The target is an esterase from Limosilactobacillus, or possibly one domain of it, and the binder is a 75-residue minibinder.

Target sequence: MQVGYLIHGTSTRDDDWFPWLEASLKPQVNLERLWLPQPFDPDPLEWERAMEEQMNPVAGTLLVAHSLGCLATLRYIEQNTVKDLRLVLVGAFDQPLPAYPQLEAFCQPPLDYAQIKTKVSAATIITARDDYIAPADLAVQVAQRLAAKLIELSTGGHFLTSDGYQQFPLVKAECLKLID

Starting binder: MRRLSEAERRRVRELRAEYPNAEPIPVYYFNGETGKVVRFDYLFDPDTERSHEYTETPYEIDSDDPALLADVEEV

The site centres on the target strand from K149 to L153. On one side lie the helical residues V140, A143 and Q144 and the loop residue R129; on the other is a helix bearing P169, L170, K172 and A173. The binder's first strand pairs with the target strand, while its other strands and loops reach the flanks. Residues numbered above 75 always belong to the target, and all substitutions are in the binder.

Every structure and outcome here is computed, with no affinity measured. Each mutant is made from, and compared with, the best design so far, called the baseline.

## Position 28

Does Y28->F compromise predicted binding? No, it stays about the same, and the baseline is unchanged. Either ring rests against target L150, and the first strand keeps its backbone hydrogen bond to that residue. The tyrosine hydroxyl appears dispensable.

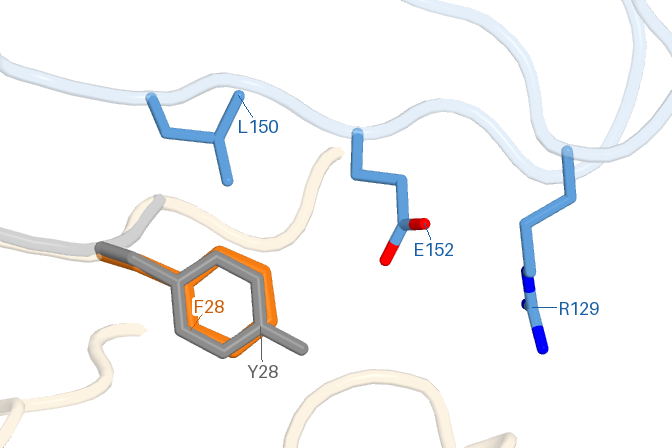
Y28->F near target R129, L150 and E152, with the old side chain gray, the new one orange and target residues blue. These views use one predicted model apiece and draw its polar contacts as dashes; the text goes by what most predictions agree on, which may be fewer bonds.

## Position 44

How does the F44->D mutant compare with the baseline in predicted affinity? It falls far short, and no reliable complex emerges. F44, on the second strand, covers target P169, L170 and A173. A short, charged aspartate is probably a poor match for that nonpolar patch.

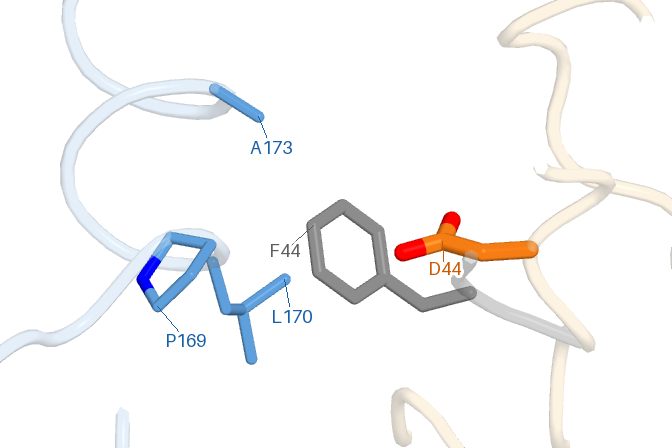
F44->D overlaid on the baseline pose, beside target P169, L170 and A173.

## Position 51

With S51->R, would you expect a stronger or weaker binder? Much weaker, by prediction, and its placement becomes uncertain. S51, on the third strand, only grazes target K177. Arginine might crowd the interface or repel that lysine, but the contacts cannot settle the cause.

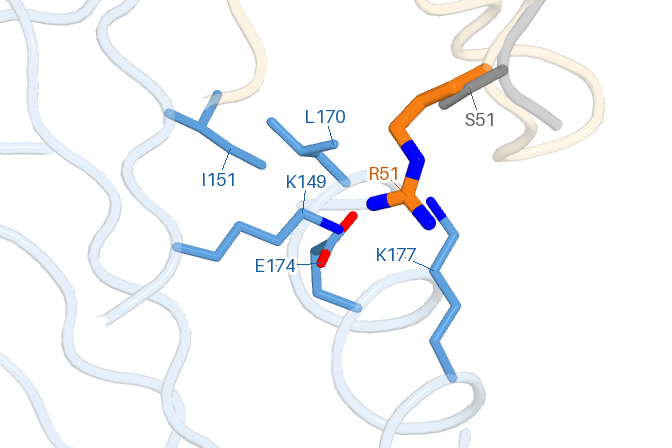
S51->R overlaid on the baseline pose, near target K149, I151, L170, E174 and K177.

## Position 26

Does P26->A harm modelled binding? No, it strengthens it, and this mutant becomes the baseline. Alanine gives up proline's side-chain contact with target E152 but keeps the backbone hydrogen bond. Proline constrains the backbone and lacks an amide hydrogen, so alanine may suit a paired strand better.

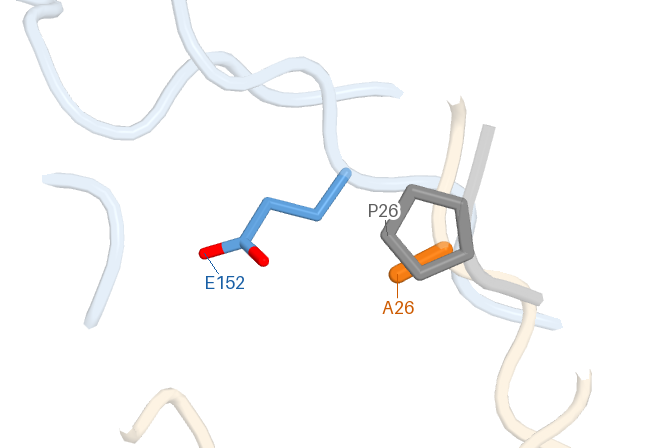
P26->A beside target E152.

## Positions 18, 59, 61 and 70

How does a mutant with E18->Q, Y59->E, I61->R and A70->E compare in predicted affinity? It outperforms the baseline and replaces it, so all four substitutions carry forward alongside A26.

Helix position 18 and loop positions 59 and 61 make no lasting contact with the target, before or after. Loop position 70 keeps its backbone hydrogen bond to target R129, whose positive charge may favor a nearby glutamate, though no new salt bridge appears. Binder S63 now lies against target Q144 and hydrogen-bonds to it in a new way. No single substitution can take the credit.

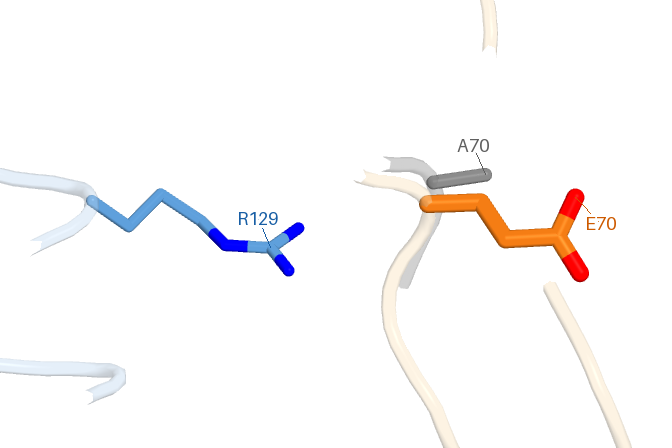
A70->E beside target R129.

## Position 30

Would F30->M make the predicted binding stronger or weaker? Neither; it is comparable, and F30 stays. Methionine fills the same first-strand site against target A143, Q144, A147 and L150, and also reaches A148, while binder loop contacts shift. Nonpolar bulk seems to serve here even without a ring.

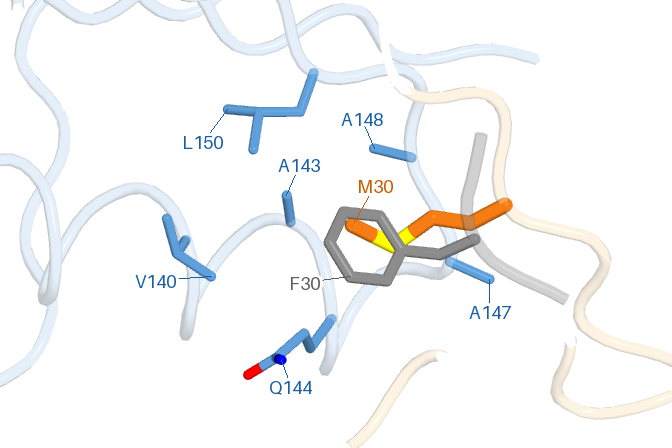
F30->M among target V140, A143, Q144, A147, A148 and L150.

## Positions 27, 32, 39 and 69

Do V27->W, G32->I, R39->Q and L69->Y compromise predicted binding? Yes, severely. W27 keeps valine's contacts with target K149 and I151, I32 sits more closely against A147, and Q39 removes a positive charge near R129. Loop residue Y69 retains leucine's contact with V140 but loses A136 and E152, and binder S63 lets go of Q144. Poorer loop packing may contribute, but the substitutions cannot be separated.

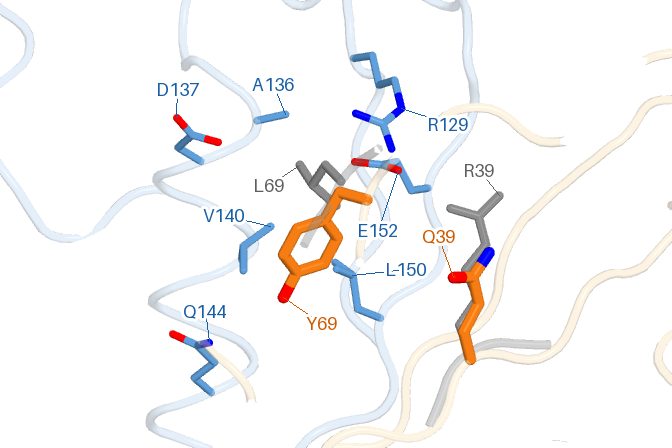
L69->Y and R39->Q near target R129, A136, V140 and E152.

## Position 30 again

Where does F30->K stand in predicted affinity? It falls short of the baseline. Of phenylalanine's partners, lysine keeps only target A147, losing A143, Q144 and L150. Since the similarly flexible methionine is tolerated, the likely problem is charge in a largely nonpolar site.

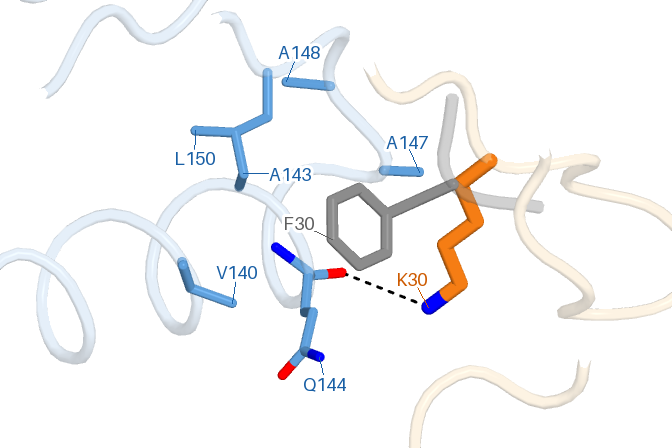
F30->K among target A143, Q144, A147 and L150.

## Positions 5, 26, 29 and 61

Would you expect a stronger or weaker binder from S5->T, A26->P, Y29->F and R61->L? Much weaker, in the prediction. Positions 5 and 61 stay clear of the target, F29 meets target K149 as tyrosine does, and P26 regains its side-chain contact with E152. Binder L69 loses target A136. Restoring proline undoes an earlier gain, but these modest contact changes do not explain so large a drop.

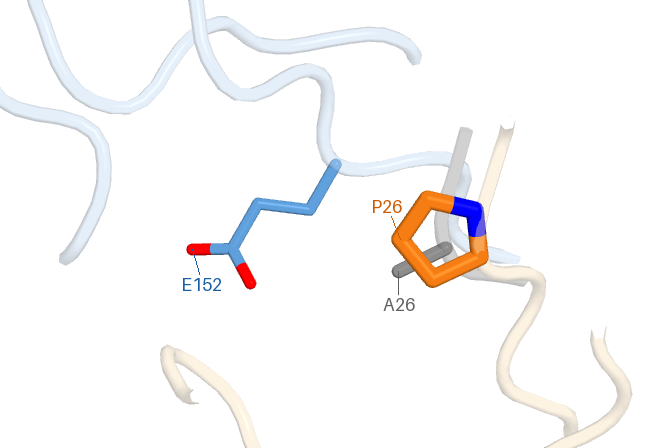
A26->P beside target E152.

## Positions 24, 25, 44 and 69

Is modelled binding hurt by P24->Q, I25->R, F44->Y and L69->F? Yes, badly, with no trustworthy arrangement of the chains. P24 only skims target L153, but I25 lies against I151, L153 and L170, where a charged arginine plausibly fits poorly. The nonpolar contacts of F44 and L69 are altered too, so the cause is unresolved.

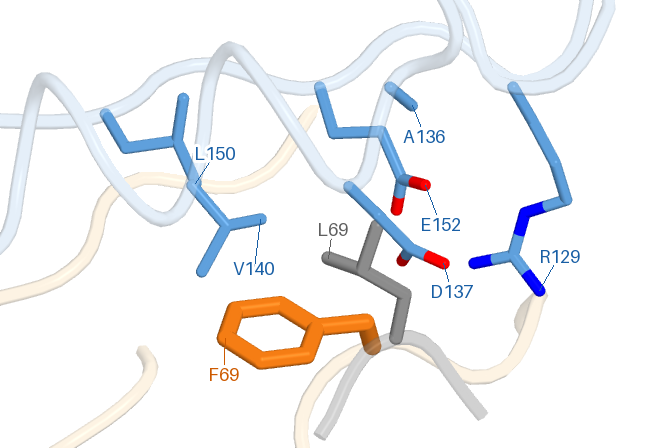
L69->F overlaid on the baseline pose, near target R129, A136, V140 and E152.

## Positions 24, 26, 49 and 69

How does predicted affinity fare with P24->K, A26->E, E49->R and L69->T? It falls below the baseline. K24, like proline, just brushes target L153. E26 gains a salt bridge to R129 but sits near the negative E152. On the third strand, R49 turns a salt bridge with K172 into a meeting of positive charges. T69 loses leucine's hold on R129, A136, V140 and E152. Together, these costs seem to outweigh the new bridge.

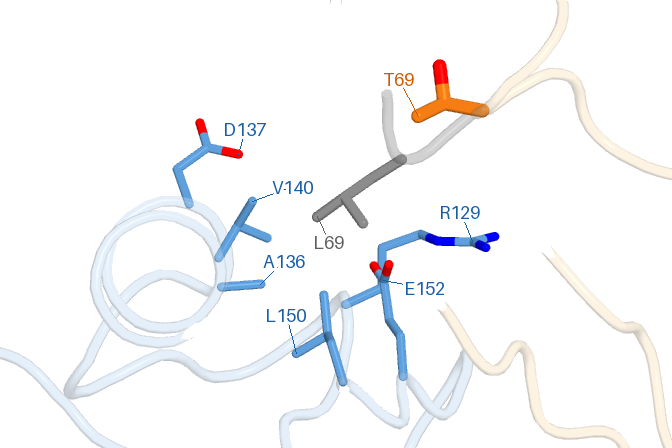
L69->T near target R129, A136, V140 and E152.

## Positions 25, 26, 30 and 49

Should I25->V, A26->V, F30->L and E49->Q give stronger or weaker binding? The prediction is far weaker, without a dependable binding geometry. V25 and L30 shrink nonpolar side chains at the interface, V26 adds branching opposite target E152, and Q49 removes the charge that pairs with K172. Individually conservative changes may add up, though one could dominate.

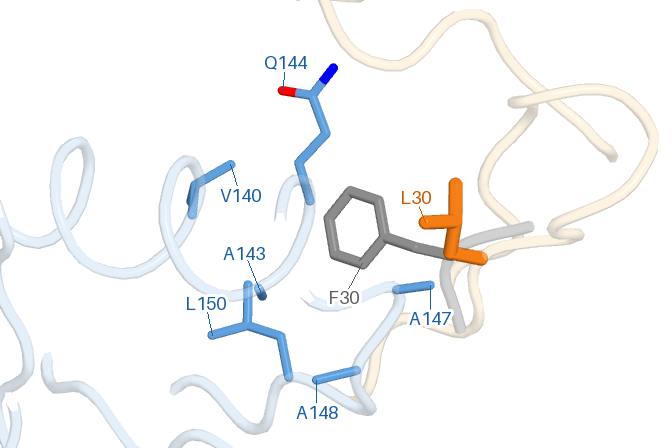
F30->L overlaid on the baseline pose, among target A143, Q144, A147 and L150.

## Position 39

Does R39->E compromise predicted binding? Yes, it weakens it. R39, on the second strand, sits near target R129, so reversing its charge looks attractive. Yet glutamate finds no stable partner, binder L69 loses its backbone hydrogen bond to R129, and S63 loses Q144. Arginine may help position these loops despite the apparent repulsion.

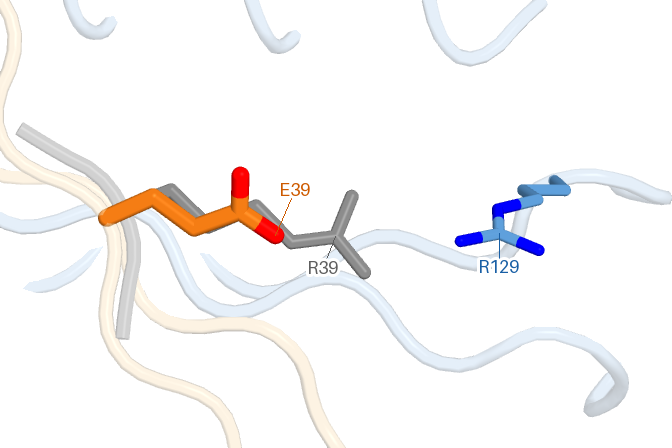
R39->E near target R129.

## Positions 29, 30, 44 and 68

How does a mutant with Y29->H, F30->R, F44->S and L68->F compare in computed affinity? It trails far behind, and cannot be placed reliably. Y29 normally leans on target K149, and L68 scarcely reaches V140. The likelier culprits are R30 and S44, since polar replacements at each position have already been costly alone.

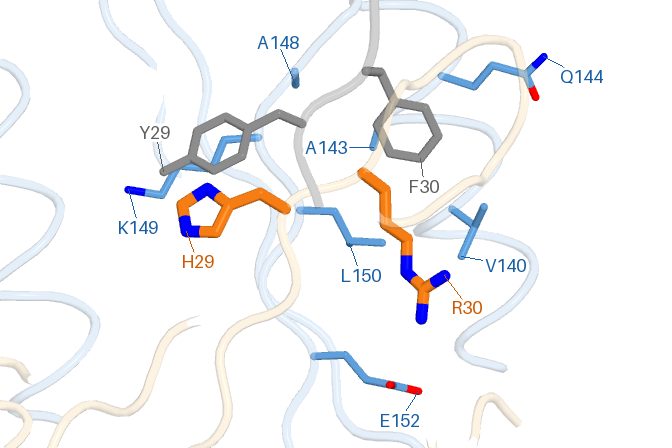
F30->R and Y29->H overlaid on the baseline pose, near target A143, Q144, K149 and L150.

## Positions 44, 68, 70 and 71

With F44->V, L68->Y, E70->D and D71->V, is the predicted binder stronger or weaker? Far weaker. V44 no longer reaches target P169, L170 and A173, and binder I25 and P46 lose contacts on that side. Y68 stays peripheral, while D70 and V71 give up a backbone hydrogen bond and a salt bridge to R129. New hydrogen bonds from binder P24 to target S154 and Y28 to E152 apparently cannot offset loosening on both flanks.

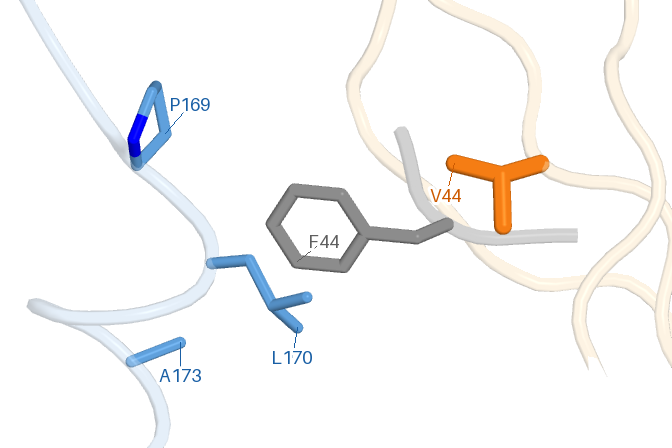
F44->V beside target P169, L170 and A173.

## Position 25

Does I25->Y cost predicted binding? No, it remains about level, and I25 stays. Tyrosine covers the same target residues, I151, L153 and L170. Elsewhere, binder Y28 and R39 engage target E152 while S63 releases Q144. This nonpolar patch seems to have room for a ring.

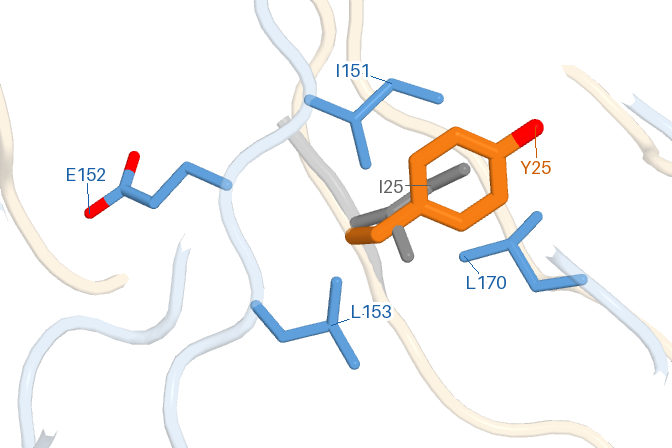
I25->Y beside target I151, E152, L153 and L170.

## Positions 27, 44, 49's neighbourhood aside, 69 and 70

How do V27->I, F44->W, L69->K and E70->R together compare in predicted affinity? They fall short of the baseline. I27 and W44 preserve their predecessors' contacts, although binder I25 loses target L170. K69 and R70 both disengage from the target. Positive charges beside R129, along with the loss of leucine's packing, plausibly dislodge this loop.

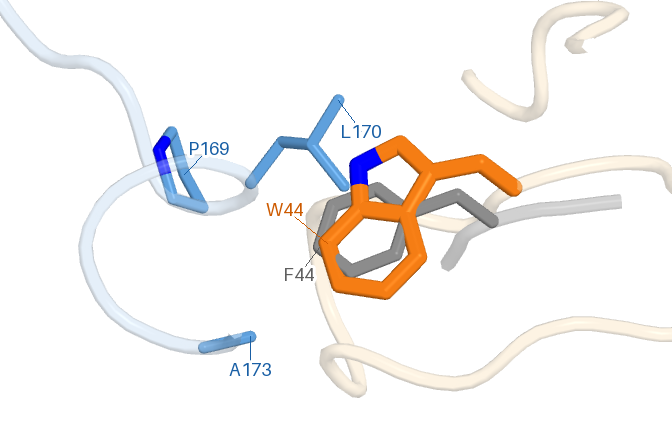
F44->W beside target P169, L170 and A173.

## Positions 24, 44, 49 and 69

Would P24->K, F44->Y, E49->D and L69->M strengthen or weaken modelled binding? They weaken it. K24 gains backbone hydrogen bonding to target S154, and M69 keeps most of leucine's contacts, trading E152 for D137. However, Y44 retains only L170, the shorter D49 loses the K172 salt bridge, and binder I25 slips off I151 and L170. A looser grip around the target's L170 helix is the likely cost.

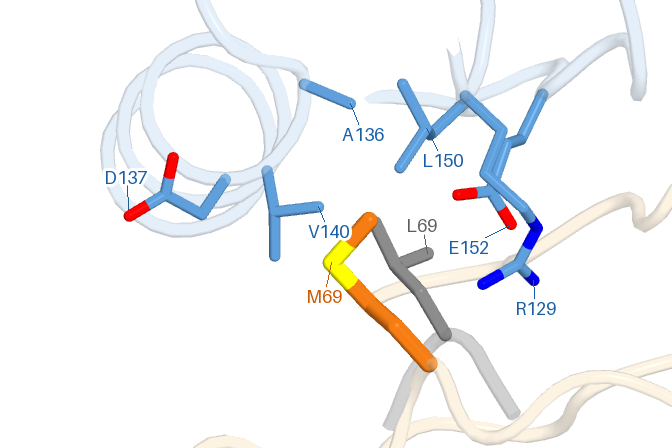
L69->M near target R129, A136, D137, V140 and E152.

## The resulting design

The best design carries P26->A, E18->Q, Y59->E, I61->R and A70->E. It is predicted to bind far better than the start, with a confidently modelled interface.

Final binder: MRRLSEAERRRVRELRAQYPNAEPIAVYYFNGETGKVVRFDYLFDPDTERSHEYTETPEERDSDDPALLEDVEEV

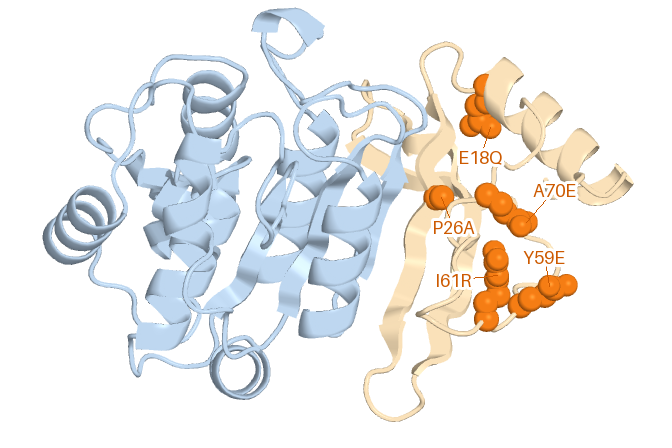
The final complex, with the target pale blue, the binder pale orange and side chains that differ from the start as orange spheres.

The predictions favor a binder strand that pairs with target L150 and E152 through positions 28 and 26, with alanine preferred to proline at 26 and either tyrosine or phenylalanine at 28. They also favor substantial, largely nonpolar side chains on both sides: isoleucine or tyrosine at 25 against I151, L153 and L170; phenylalanine or methionine at 30 against A143, A147 and L150; and phenylalanine at 44 over P169, L170 and A173.

At the edges, they favor leucine at 69 against target A136 and V140, acidic residues at 70 and 71 near R129, and glutamate at 49 opposite K172, although that evidence comes from combined substitutions. They disfavor charge at 30 or 44, arginine at 51, and swapping R39 for glutamate merely because it lies near another arginine.